A tryptophan in a helical stretch is the most distinctive residue of this site on the target, cysteine proteinase inhibitor 1 from Actinidia chinensis var. chinensis. Facing it is a helical minibinder of 67 residues.

Target: GRKRVAAGGWRPIENLNSAEVQDVAQFAVSEHNKQANDELQYQSVVRGYTQVVAGTNYRLVIAAKDGAVVGNYEAVVWDKPWMHFRNLTSFRKV

Starting binder: DEQELAEVEEKIYKIYKHIMQLIDALAEDPDNAQLQAFLFEAIAIFFKLMKKKKKIKKKMKKKKKQQ

In silico complex, binder last:
Amino acid sequence: GRKRVAAGGWRPIENLNSAEVQDVAQFAVSEHNKQANDELQYQSVVRGYTQVVAGTNYRLVIAAKDGAVVGNYEAVVWDKPWMHFRNLTSFRKV
Amino acid sequence: DEQELAEVEEKIYKIYKHIMQLIDALAEDPDNAQLQAFLFEAIAIFFKLMKKKKKIKKKMKKKKKQQ
């Protein structure tokens, strides 16, 4: 809704194939696997949004394999590149 | 020293990019107190890194004169 348009709101990512977006998505899957003792295999970023905060929040829909079955997962990652900090704040199947 | 300088310069570039993003976001929502606070914090980080860069360069200049 309205929050997608405002400054500090969620803005669509134009280049889903950028190194930055792919790296964040791979981090999200890897971190989820660690925290949940899971074995999802990253495939691609389906769509995503960024939000300007103290750093950048990424909200990504990620395609990942759970064995032979591909599912979509929504991940939120908080990134502060100037201090090499990343935090997976949520991860859920959608 | 050269590796240390390169690392600080990388961080300066990254925080500078973030400052520009914050300014762009504030241009569309200038009364956003949270974005204002984020901007002031980012500027403080930028100057701290610039001071660190200056110290590294001074250390490198001293080493060259001693050699």

That tryptophan, Trp82, touches Lys11, Lys14, Ile15 and His18 on the binder's first helix and Ile45 on its second. Binder His18 also hydrogen-bonds to the backbone of Val53 and Gly55 in a target loop. All structures and binding effects here are computed estimates that experiments would have to confirm.

## Round 1: K11R+A25N+F38Y

For binding the target, K11R+A25N+F38Y is predicted to be slightly beneficial. Binder Arg11 keeps lysine's contact with target Trp82 and adds a hydrogen bond to its backbone. Further along the first helix, Asn25 reaches target Val52, while on the second, Tyr38 covers target Val53 and Ala54 as phenylalanine did. The three substitutions carry forward, their separate contributions unknown.

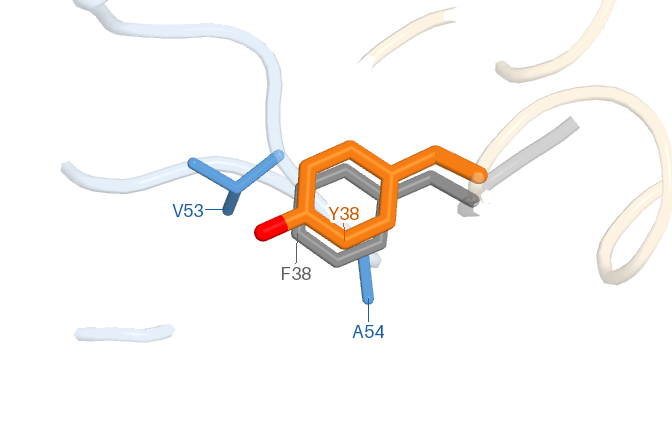
F38Y beside target Val53 and Ala54, with the old side chain gray, the new one orange and target residues blue. Throughout, dashed lines are the polar contacts of just the one model drawn; the discussion ignores those that don't recur across predictions.

## Round 2: K14Y+Y38F

Were the binder to take on K14Y+Y38F, the expected result would be essentially no change in binding. Binder Tyr14 lies against target Pro81 and Trp82 as lysine did, and Phe38 keeps the loop contacts, suggesting that the hydroxyl there matters little. Neither is kept.

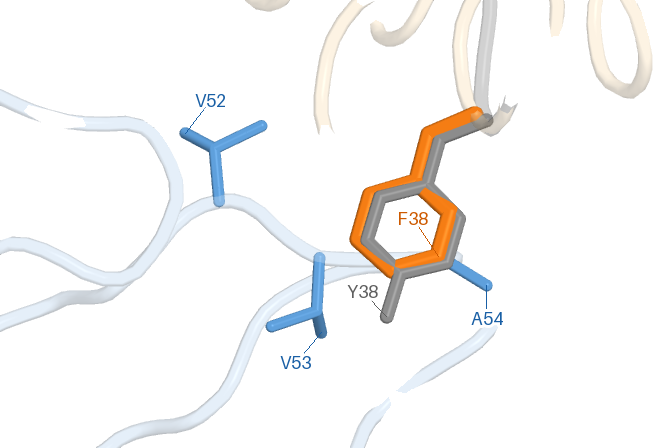
Y38F with target Val52, Val53 and Ala54.

## Round 3: N25L+K63N

Given N25L+K63N, predicted binding drops. Binder Leu25 touches target Arg11 as well as Val52, but binder Asp24 and Glu28 lose their salt bridges to that arginine. The lost charge pairs may outweigh the added packing, though position 63, away from the interface, could also contribute. The running best stands.

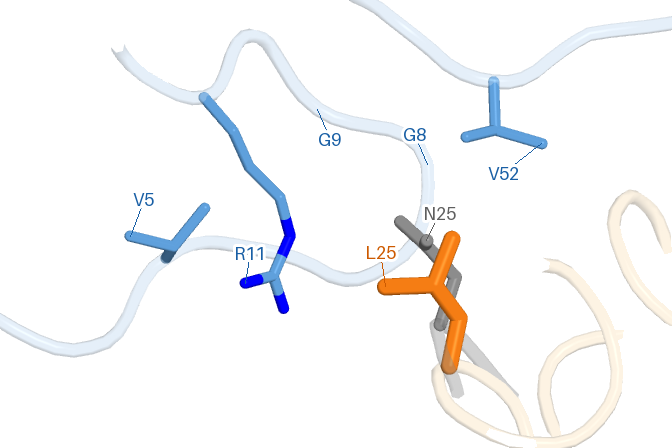
N25L with target Val5, Gly8, Gly9, Arg11 and Val52.

## Round 4: N25V+Y38L

In the model, the N25V+Y38L variant seems to bind about as strongly as the running best. Binder Val25 adds contact with target Arg11, and this time only the salt bridge from binder Asp24 disappears. Leu38 still covers target Val53 and Ala54, so an aromatic ring appears optional. The pair is set aside.

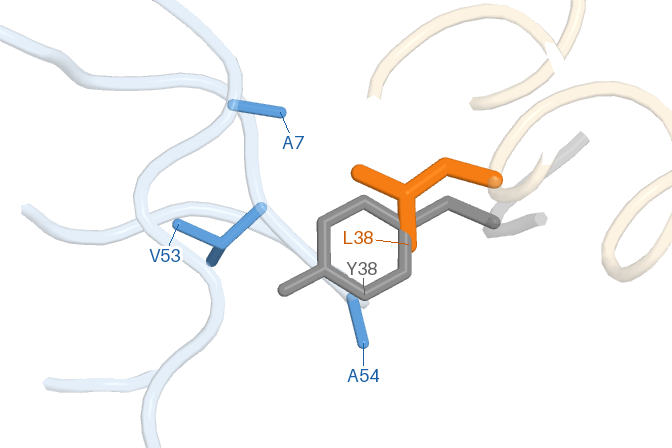
Y38L with target Ala7, Val53 and Ala54.

## Round 5: I45D

As far as computed binding goes, I45D is beneficial. Isoleucine simply rested against target Trp82, whereas aspartate hydrogen-bonds to it, packs against it and Met83, and forms a salt bridge with target Lys80. This seemingly greasy patch thus offers polar partners that probably suit a carboxylate. The binder shifts, gaining contacts with target His84 and giving up its salt bridges to target Arg11. Asp45 joins the running best.

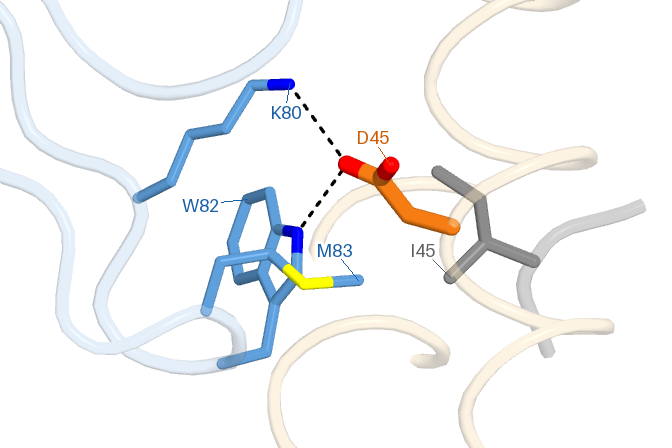
I45D with target Lys80, Trp82 and Met83.

## Round 6: K14Y+Q21K+D45S

Adopting K14Y+Q21K+D45S would bring a predicted loss of binding. Binder Ser45 only grazes target Trp82, Lys21 loosens glutamine's contact with target Val52, and Tyr14 adds contact with Trp82. The pose moves, and target Lys80 loses its salt bridges to binder positions 41 and 45. That is a plausible cause, although no substitution is isolated. All three are dropped.

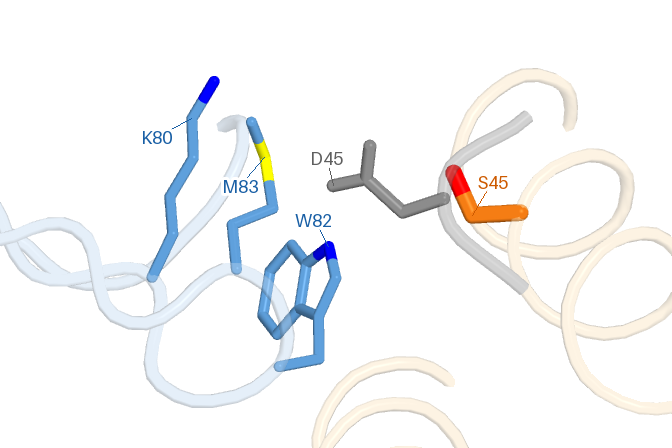
D45S with target Lys80, Trp82 and Met83.

## Round 7: I23Q+A44G

With I23Q+A44G, modelled binding rises, and both substitutions carry forward. Neither position 23 on the binder's first helix nor 44 on its second touches the target consistently, before or after, so the contacts do not explain the gain.

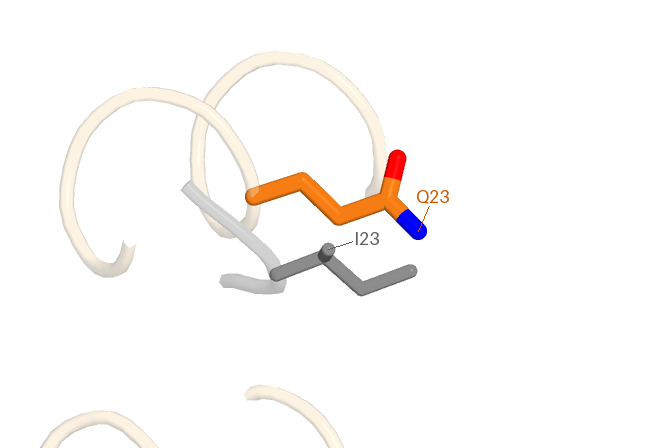
I23Q, with no target residue near enough to draw.

## Round 8: E7L

The E7L variant is predicted to bind about as strongly as the running best, which stays unchanged. Near the start of the binder's first helix, leucine gives up glutamate's hydrogen bond to target His84, suggesting that this bond contributes little.

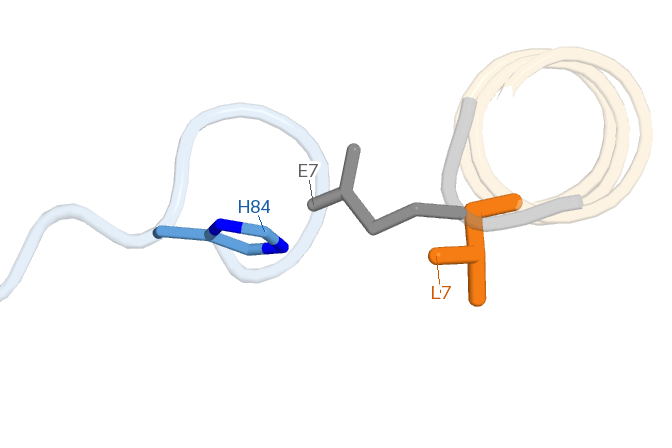
E7L with target His84.

## Round 9: I15A+A42T+K48A

For expected binding, I15A+A42T+K48A is slightly beneficial. The smaller binder Ala15 still touches target Trp82, Thr42 newly reaches it from the second helix, and Ala48 sheds a marginal contact with target Met83. Redistributing bulk around the tryptophan may improve the fit. All three enter the running best together.

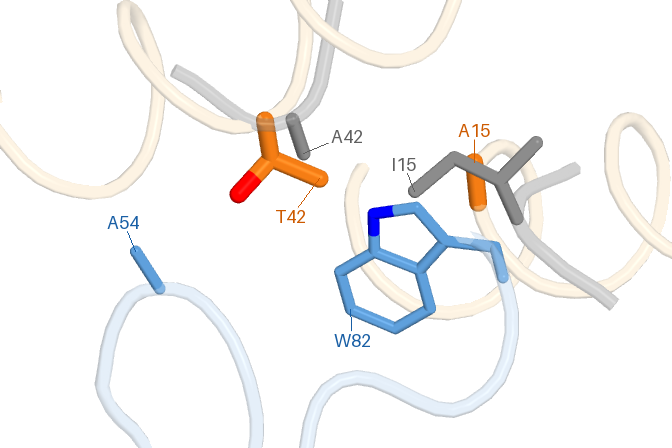
I15A+A42T with target Ala54 and Trp82.

## Round 10: A15S

Were the binder to acquire A15S, computed binding would hardly change. Serine meets target Trp82 as alanine does, and its hydroxyl finds no target partner. Binder Asn25 gains a hydrogen bond to target Arg11 without evident benefit, and Ala15 stays.

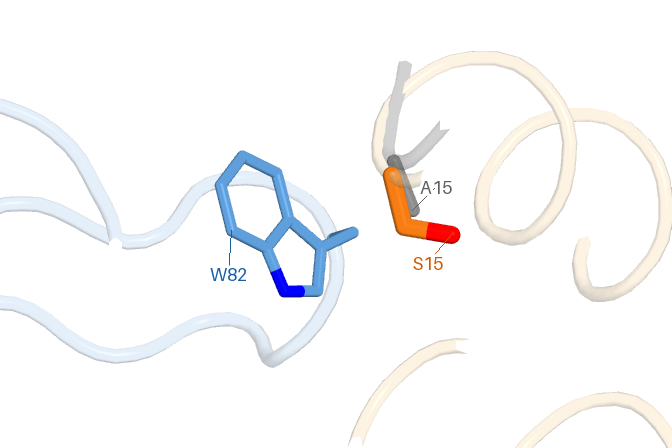
A15S with target Trp82.

## Round 11: N25L+L49N

Predicted binding, given N25L+L49N, falls. Binder Leu25 firms up a faint contact with target Val52, while Asn49 on the second helix trades packing against target Trp82 for a hydrogen bond to its backbone. Losing nonpolar cover may hurt, but N25L also featured in the loss in round 3, so either could be responsible. Neither is kept.

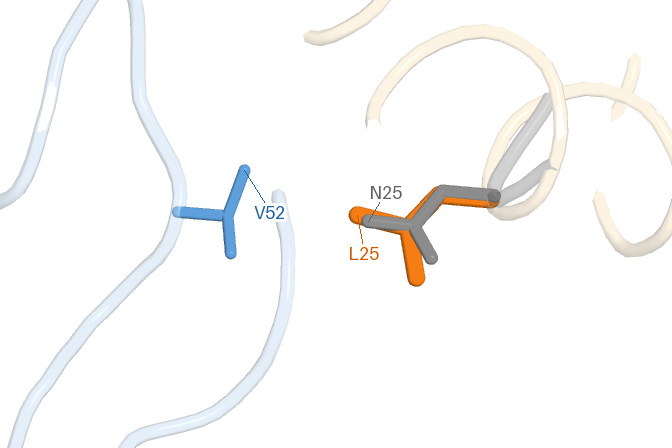
N25L near target Val52, with the old binder laid onto the new pose.

## Round 12: E10R+Q21L+Y38A

The E10R+Q21L+Y38A variant seems, by computation, to bind about as well as the running best. Binder position 10 stays off the target, Leu21 takes over glutamine's contact with target Val52, and even Ala38 reaches target Val53 and Ala54. New polar contacts from binder Glu28 and Asn32 could mask a cost of removing the ring. The running best is unchanged.

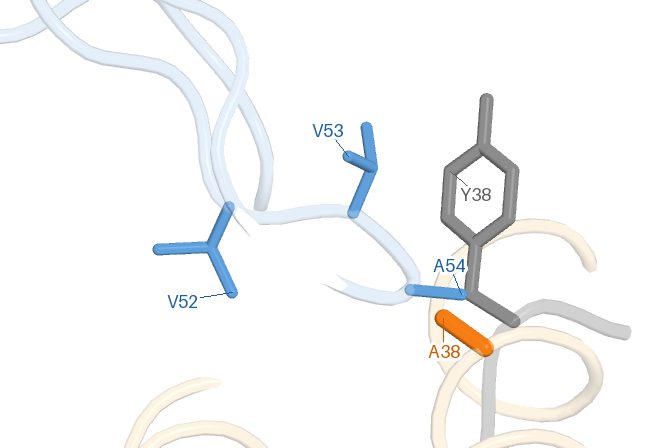
Y38A with target Val52, Val53 and Ala54.

## Round 13: D45P

Where modelled binding is concerned, D45P is detrimental. Proline still touches target Trp82 and Met83 but loses the hydrogen bond to Trp82, and both salt bridges to target Lys80 vanish. This supports a need for the carboxylate, though proline may also distort the helix. Binder Asp45 stays.

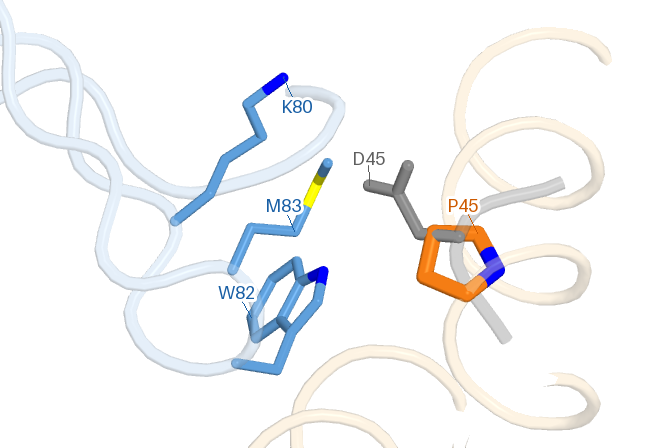
D45P with target Lys80, Trp82 and Met83.

## Round 14: E7D+Y38A+T42D

Taking on E7D+Y38A+T42D would cause a large predicted loss of binding. Binder Asp7 turns a faint contact with target His84 into a hydrogen bond, Ala38 keeps the loop contacts, and Asp42 replaces threonine against target Trp82. Binder His18 loses its backbone bond to target Val53 and gains a bond to Thr56.

Since earlier changes at binder positions 7 and 38 are tolerated, suspicion falls on Asp42, which may bury a charge near binder Glu41 and Asp45. It is not tested alone, however, and all three are discarded.

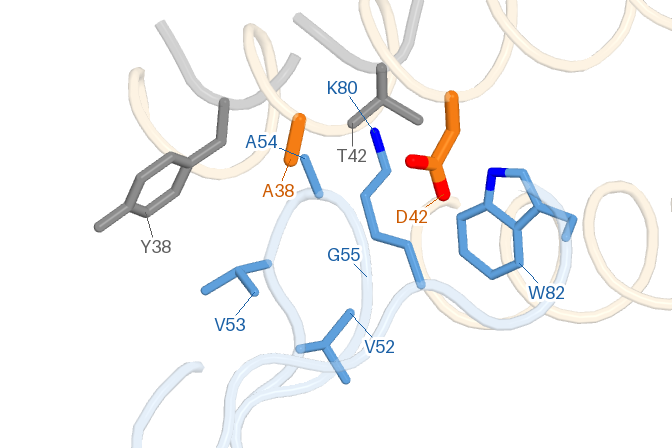
Y38A+T42D with target Val52, Val53, Ala54, Gly55, Lys80 and Trp82.

## What the target wants

The best design comes from round 9 and is predicted to bind far better than the start. It carries K11R+I15A+I23Q+A25N+F38Y+A42T+A44G+I45D+K48A.

Final binder: DEQELAEVEERIYKAYKHIMQLQDNLAEDPDNAQLQAYLFETIGDFFALMKKKKKIKKKMKKKKKQQ

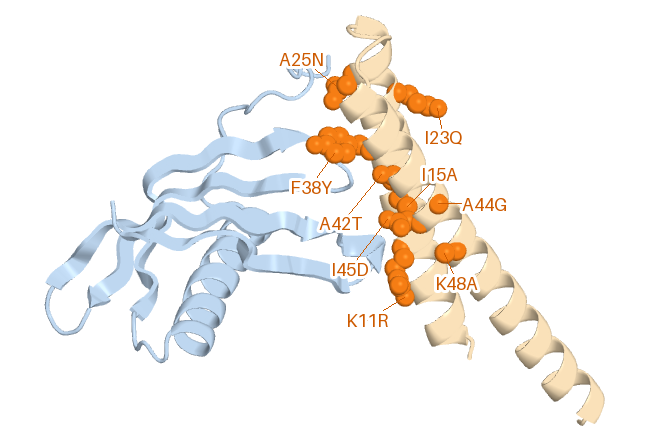
The final complex, with the target pale blue, the binder pale orange and side chains that differ from the start as orange spheres.

The predictions favor enclosing target Trp82 between both binder helices, using Arg11, Lys14, a small residue at 15, His18, Thr42 and a nonpolar Leu49. The clearest preference is for aspartate at binder position 45, which hydrogen-bonds to the tryptophan and joins binder Glu41 in pairing with target Lys80.

Along target Val52 to Gly55, binder His18 supplies hydrogen bonds to the backbone while Gln21, Leu22 and Tyr38 supply packing. Position 38 appears to accept several sizes, whereas His18, Leu22 and Glu41 are never varied, so their value is inferred from contacts alone.

The predictions argue against removing the binder's carboxylate at 45 and, less certainly because the substitutions come in groups, against aspartate at 42, asparagine at 49 and leucine at 25.